Biochemist: How does the starting design sit on its target? It is an antibody Fv against a bacterial polymerase nucleotidyl transferase domain-containing protein.

Target: MVELKEIESLSKRIVKEFNPERIILFGSYAYGEPGPDSDVDLLVILRFEGRNFWKSLEILNRVNPSFPLELLARRPEDTSRRYSEGDPLIREALDRGKVLYERNG

Starting design: VH: QVQLVQSGAEVKKPGSSVKVSCKASGGNFRKHRTHWVRQAPGQGLEWMGGIFLSKDTIDYNQRFKGRVTITADESTSTAYMELSSLRSEDTAVYYCARGLEFLAHYRFFAYWGQGTLVTVSS VL: DIVMTQTPLSLSVTPGQPASISCRSSQSLVNSEGGDFLHWYLQKPGQSPQLLIYFVFFRLSGVPDRFSGSGSGTDFTLKISRVEAEDVGVYYCMQSLQLPPTFGQGTKLEIK

Predicted structure:
Amino acid sequence: MVELKEIESLSKRIVKEFNPERIILFGSYAYGEPGPDSDVDLLVILRFEGRNFWKSLEILNRVNPSFPLELLARRPEDTSRRYSEGDPLIREALDRGKVLYERNG
Amino acid sequence: QVQLVQSGAEVKKPGSSVKVSCKASGGNFRKHRTHWVRQAPGQGLEWMGGIFLSKDTIDYNQRFKGRVTITADESTSTAYMELSSLRSEDTAVYYCARGLEFLAHYRFFAYWGQGTLVTVSS
Amino acid sequence: DIVMTQTPLSLSVTPGQPASISCRSSQSLVNSEGGDFLHWYLQKPGQSPQLLIYFVFFRLSGVPDRFSGSGSGTDFTLKISRVEAEDVGVYYCMQSLQLPPTFGQGTKLEIK
């Protein structure tokens, strides 16, 4: 099982390299009962151009985590829109997730 | 640093079975899918199936219609592929393979075993 | 199953010259996140296959930058900007969007 300290350390590396607006831990590690086989799920909200998948993969390649995780890169405006439209994944992440980082200023 | 070492070449008669092993070192054996890919002489590559211990899932290429059984022993970090009811067209090099550590849930093959030649002849 | 078609099947190149290999899929390889699930492998003579490029664009660590991938949807290209003798072998594209993952038939690259 991945320790919360490792997840927080990864979050700090993402902040240093990409300067996101928010990083949110969701899924079983945030509000479920994670086991040894559970995956870590992160929503990284930042400004970027292009397709979400490529940004997600760019972040993963750059930080090169020591454990597998699902990382979703999303723009702030897309996140707000999908939340208001009732996107189940975005709603659950924002309503029940653990905020690991939020930019102040 | 992930290394995959396979069992040695085998010669088998039609109708018998073969079981090839793939011992992993480096990485997290349980949290990564081990895949099996074969290559008949002078031919291309064909995915046979894969096992993902942490998800307790095994996927098979239906082309083999239940002739393939994939298992794993976590205590030895070893995956196995057994092919039954062998035919001469099953003569091939059988590879095990694995993806990148941080992209464990995707199916592509960054690390490969050295291959195991299985020859089926009467 | 998604069918992967490579062209050409054989390629003979003078050292130092570029090479280009095409891969077409029978349906789009784009997932719901907008990524194309297309990968490239090289099998040098007598060796196991080795990954060159994953998700169309990303070179595996240690792969020379003379290798590059491009394309989207159903049409993809692997380019070698300046072919070297060590590049000899068979190149395969592979899709991993749907089970089973499927390979192209291969492109044999030889030095002229």

Structural biologist: All the structures and outcomes here are computed predictions, with none measured by experiment. Numbering runs sequentially along each chain, and residues marked heavy or light are the antibody's.

Heavy Arg30 and Lys55 form salt bridges with target Asp37 and Asp39 in an acidic loop. In CDR-H3, heavy Phe102 lies against target Leu60, Asn61 and Pro65. Light Phe55, Phe57 and Phe58 cover a target helix bearing Phe53, Trp54 and Leu57, while light Asp36 pairs with target Arg51.

Biochemist: What happens with heavy N28T and S54A?

Structural biologist: The pair is predicted to be harmless but no help, so the starting design remains the parent. Heavy position 28 has no stable target contact with either side chain. Heavy Ala54 rests against target Asp37 as serine does, suggesting that the hydroxyl adds little.

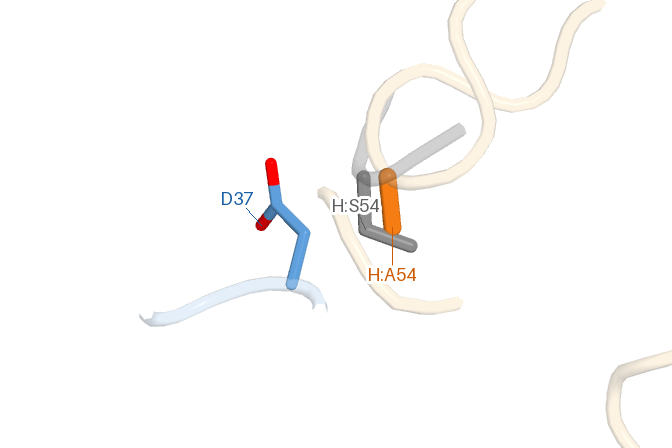
Heavy S54A beside target Asp37, with the old side chain gray, the new one orange and the target blue. The close-ups each come from a single predicted structure, whose polar contacts are dashed; some don't hold up in repeat predictions, and the text doesn't count them.

Biochemist: And heavy R33Q with light D36E?

Structural biologist: This candidate is predicted to bind better and becomes the parent. Heavy position 33 makes no lasting contact before or after. Light Glu36, in CDR-L1, keeps the salt bridge to target Arg51 and the contact with Trp54, and its extra methylene may let the charges meet more comfortably. Elsewhere, light Phe58 gains target Glu58 and the light Arg59 backbone bonds to target Asn61, though some other contacts go. This comparison alone cannot divide the credit.

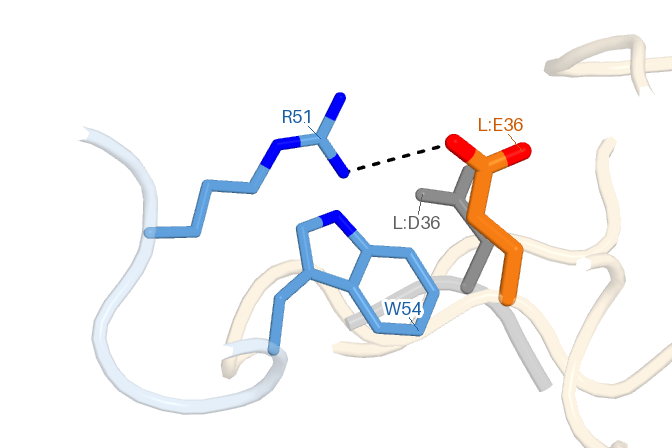
Light D36E with target Arg51 and Trp54.

Biochemist: What does light V30L do?

Structural biologist: It is expected to enhance affinity and is carried forward. Valine at this CDR-L1 position has no regular contact, whereas the longer leucine just grazes target Arg51. Light Glu33 also settles against target Phe53. With so little direct contact, the benefit may come from shaping the loop.

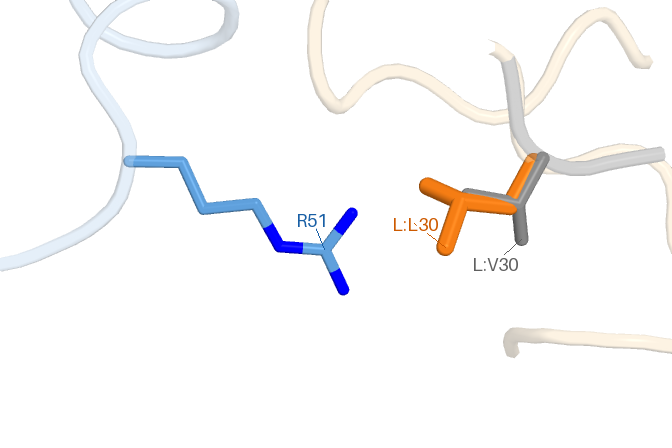
Light V30L near target Arg51.

Biochemist: How about heavy Y106I plus light E36L?

Structural biologist: Together they are predicted to destabilize the complex, so the parent stays. Heavy Tyr106 lies against target Phe53, and isoleucine loses that contact. Light Leu36 still meets target Trp54 but has no charge to pair with Arg51. Either loss could be responsible.

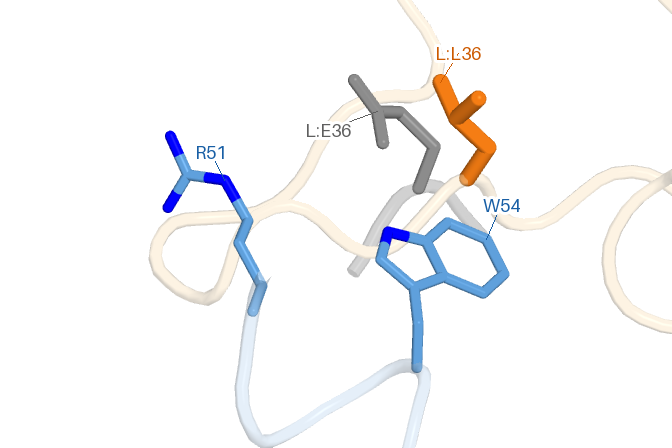
Light E36L with target Arg51 and Trp54.

Biochemist: What comes of light L30I and G35E?

Structural biologist: The candidate is predicted to bind far worse and is dropped. Light Ile30 loses leucine's faint contact with target Arg51. Light Gly35 skims target Arg51, Phe53 and Trp54; glutamate there presses against Phe53, while light Glu33 loses its contact with that ring. The loop may need glycine's small size or backbone freedom, although the two swaps are not separated.

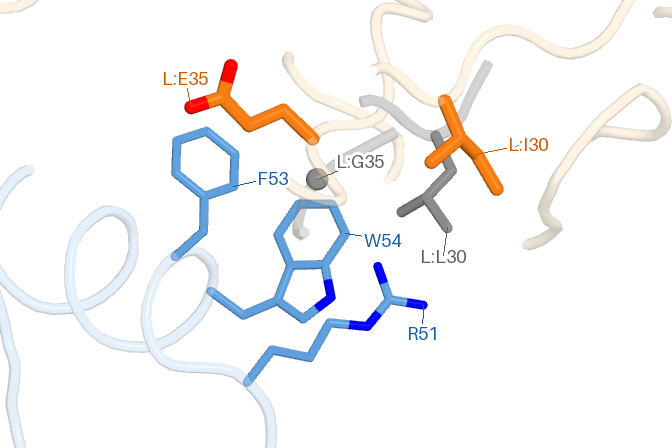
Light G35E and L30I beside target Arg51, Phe53 and Trp54.

Biochemist: And heavy K31Y with heavy L103M?

Structural biologist: These are expected to reduce affinity sharply, and neither is kept. In CDR-H1, heavy Lys31 contacts target Asp37 and Pro68 and hydrogen-bonds to the Ser38 backbone. Tyrosine keeps Pro68 but otherwise shifts to target Pro36, and it removes a positive charge beside an acidic loop, a plausible cost. Heavy Met103 meets target Leu57 as leucine does, though its greater flexibility could also matter.

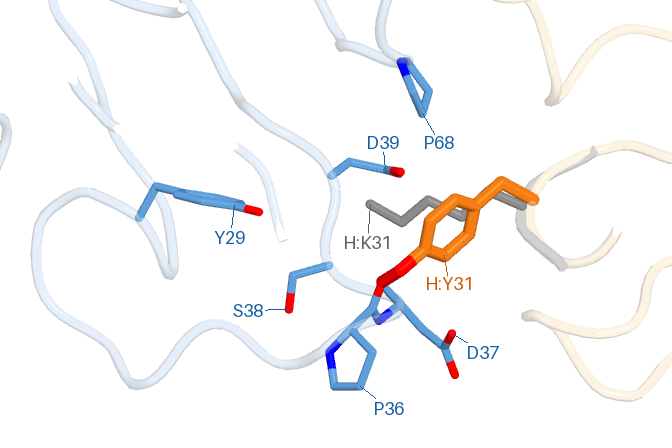
Heavy K31Y with target Pro36, Asp37, Ser38, Asp39 and Pro68.

Biochemist: What about light E36D alone?

Structural biologist: It is inferior by the score, so glutamate stays. Both acids pair with target Arg51 and touch Trp54, so the contacts do not explain the difference; reach or geometry might. This isolated reversal does suggest that light D36E contributes to the earlier gain.

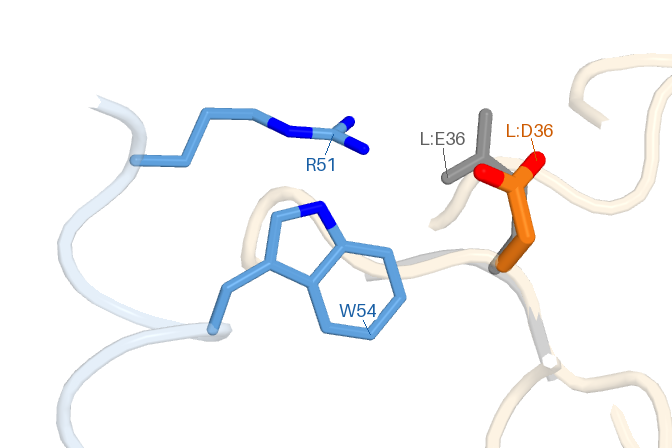
Light E36D with target Arg51 and Trp54.

Biochemist: How does heavy F102I fare?

Structural biologist: It is predicted to be very harmful, leaving the parent in place. Heavy Phe102 spans target Leu60, Asn64 and Pro65, where the helix gives way to a loop. Isoleucine retains only Pro65. It is hydrophobic too, but its shorter, branched shape apparently cannot cover the surface that the flat ring does.

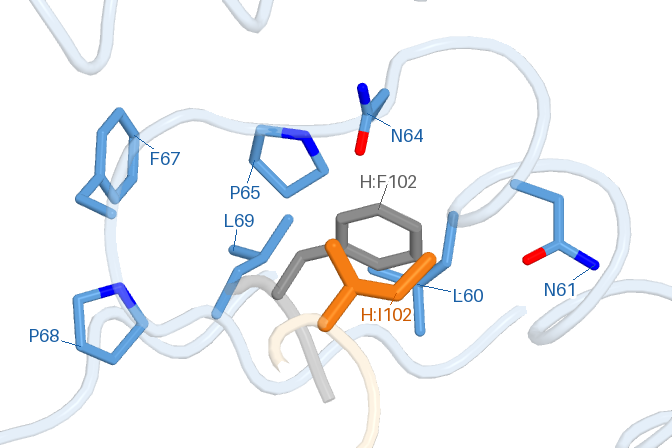
Heavy F102I among target Leu60, Asn64, Pro65 and their neighbours.

Biochemist: What of heavy Y106P with light Y54F?

Structural biologist: Predicted binding is far worse, and both are discarded. Proline at heavy 106 loses target Phe53 and may bend CDR-H3, since heavy Leu103 also leaves target Leu57 and heavy His105 loses its hydrogen bond to target Asp39. In the framework, light Phe54 still touches target Asn61 but lacks the hydroxyl for tyrosine's hydrogen bond. Both swaps may contribute.

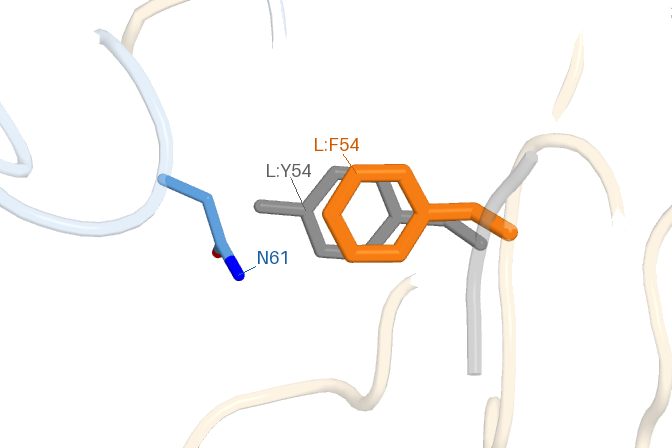
Light Y54F beside target Asn61.

Biochemist: And light E36T?

Structural biologist: That swap is expected to reduce affinity, so the parent holds. Threonine keeps the contact with target Trp54 but gives up the Arg51 salt bridge. Taken with the aspartate result, this suggests that the position benefits from both negative charge and length.

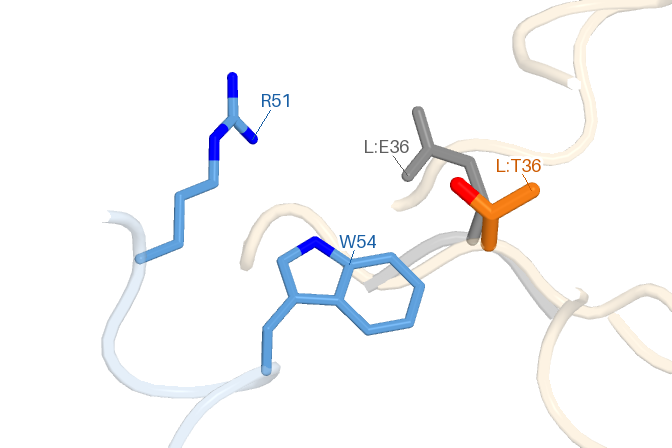
Light E36T with target Arg51 and Trp54.

Biochemist: What happens with heavy L100I and light F37Y?

Structural biologist: The pair is predicted to stabilize the complex, making this the new parent. Heavy position 100, in CDR-H3, has no persistent target contact either way. Light Tyr37 only brushes target Phe53, like the phenylalanine it replaces, and light Glu36 loses its contact with target Trp54. These contacts do not account for the gain, and neither swap can be singled out.

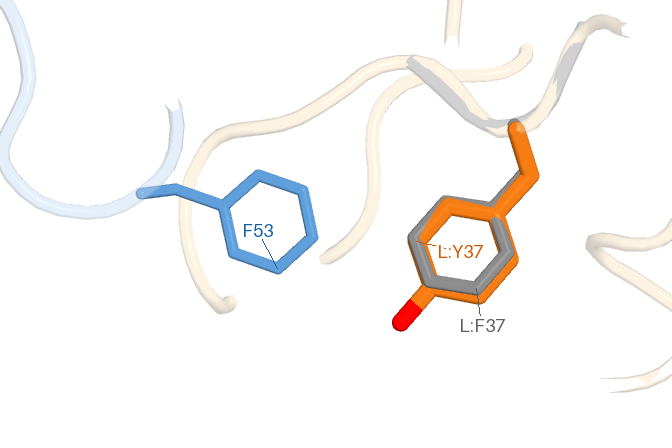
Light F37Y near target Phe53.

Biochemist: How about heavy S54D with light F57M?

Structural biologist: They come out about level by the score, and the parent is unchanged. Heavy Asp54 still touches target Asp37 but brings a like charge close to it and to Asp39. Light Met57 takes over phenylalanine's contact with target Trp54. Any repulsion may be offset by new contacts, from heavy Lys31 to the target Asp37 backbone and from heavy Leu103 to target Leu60.

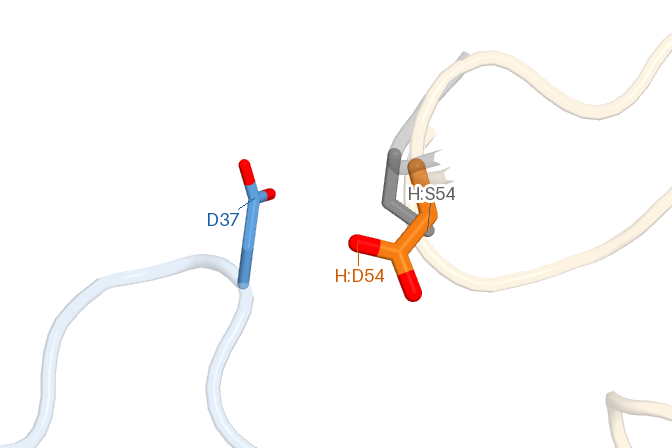
Heavy S54D beside target Asp37.

Biochemist: What does heavy F102I do on this parent?

Structural biologist: Again it is predicted to bind much worse and is rejected. Isoleucine holds target Pro65 but loses Leu60 and Asn64. The same loss in two backgrounds strengthens the inference that the ring's breadth matters.

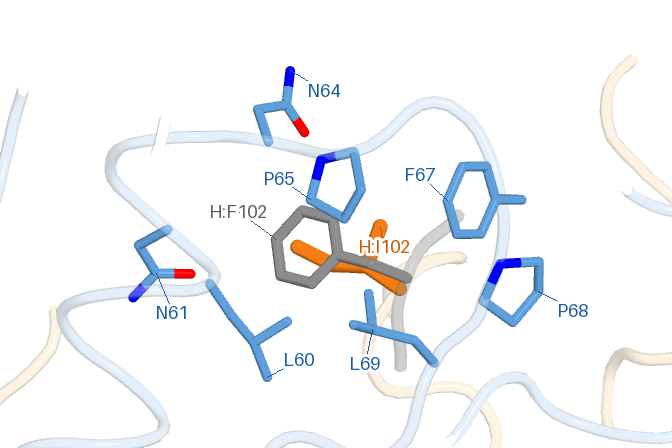
Heavy F102I with target Leu60, Asn64, Pro65 and nearby residues.

Biochemist: And heavy R30Y together with heavy F102T?

Structural biologist: This candidate is far inferior by the score and is set aside. The model cannot place it reliably, so its contacts are unknown. The swaps remove both the arginine that pairs with target Asp37 and the ring that covers target Leu60, Asn64 and Pro65. Small, polar threonine seems a poor substitute for that ring, but its effect is not isolated.

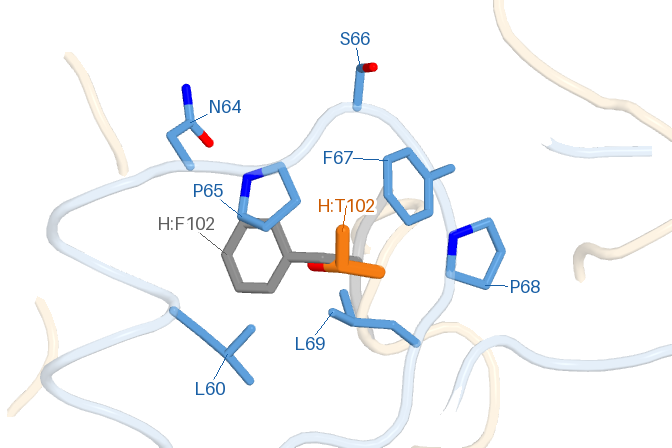
Heavy F102T, laid onto the parent's pose, with target Leu60, Asn64 and Pro65.

Biochemist: What about heavy R30Y with light G35R?

Structural biologist: They are predicted to destabilize the complex greatly, so the parent stays. Heavy Tyr30 trades the salt bridge with target Asp37 for contacts with target Val2 and Phe67. Light Arg35 puts a long side chain against target Phe53, which glycine only skims. Candidates with either charge at light 35 fare badly, hinting at a problem of space or backbone shape, though each carries another swap.

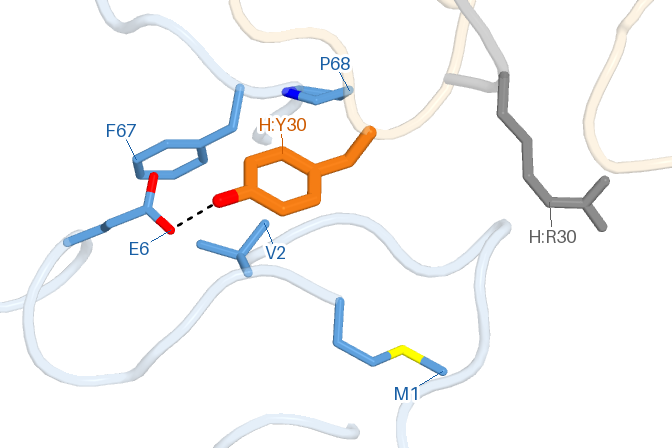
Heavy R30Y, with the parent laid onto the new pose, near target Val2 and Phe67.

Biochemist: How do light E36D and F58Y fare together?

Structural biologist: They are expected to reduce affinity substantially and are not adopted. Light Asp36 keeps the bridge to target Arg51 and picks up Trp54. In CDR-L2, light Tyr58 retains target Trp54, Leu57 and Asn61 and adds a hydrogen bond to the Trp54 backbone, but loses Glu58. The light Arg59 backbone also loses its bond to target Asn61. Aspartate alone is unfavorable on an earlier parent, so tyrosine's share is uncertain, but its new hydrogen bond does not rescue the pair.

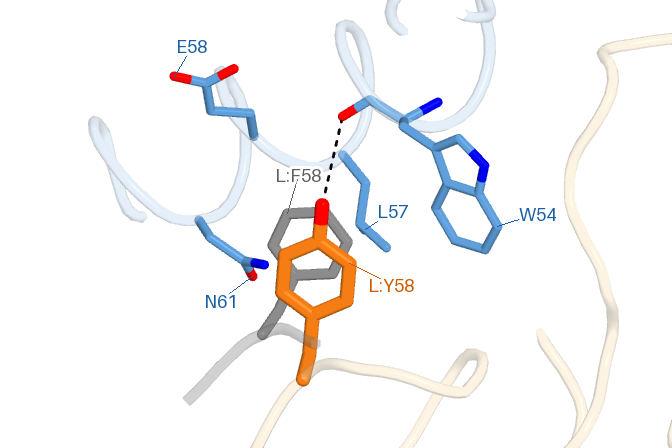
Light F58Y with target Trp54, Leu57, Glu58 and Asn61.

Biochemist: Which design is best overall?

Structural biologist: The one carrying heavy R33Q and L100I with light V30L, D36E and F37Y. It is predicted to bind far better than the start, and its interface is modelled with confidence.

Final design: VH: QVQLVQSGAEVKKPGSSVKVSCKASGGNFRKHQTHWVRQAPGQGLEWMGGIFLSKDTIDYNQRFKGRVTITADESTSTAYMELSSLRSEDTAVYYCARGIEFLAHYRFFAYWGQGTLVTVSS VL: DIVMTQTPLSLSVTPGQPASISCRSSQSLLNSEGGEYLHWYLQKPGQSPQLLIYFVFFRLSGVPDRFSGSGSGTDFTLKISRVEAEDVGVYYCMQSLQLPPTFGQGTKLEIK

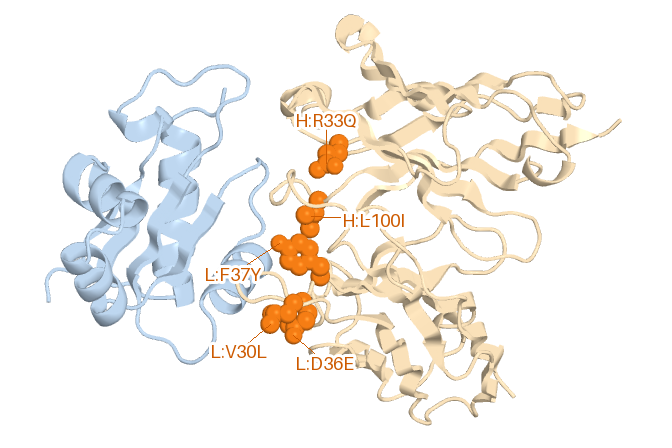
The whole final complex, with the target pale blue, the antibody pale orange and side chains that differ from the start as orange spheres.

Biochemist: So what does this target want from a binder?

Structural biologist: The predictions favor a broad aromatic ring at heavy 102, over target Leu60, Asn64 and Pro65, and a long acid at light 36, facing target Arg51. Single swaps support both, as well as leucine over valine at light 30.

The favored model also sets positive heavy Arg30 and Lys31 against target Asp37 and Asp39. It covers the target helix with hydrophobic heavy Leu103 and light Phe55, Phe57 and Phe58, and hydrogen-bonds light Tyr54 to target Asn61. Heavy 54 and light 57 appear to allow some variation.

The predictions argue against isoleucine at heavy 102 and against shortening or neutralizing light Glu36. Less certainly, because the evidence comes from paired swaps, they discourage tyrosine at heavy 30 or 31, large side chains at light 35, and replacing heavy Tyr106. They favor keeping the central rings and charge pairs while making modest changes around them.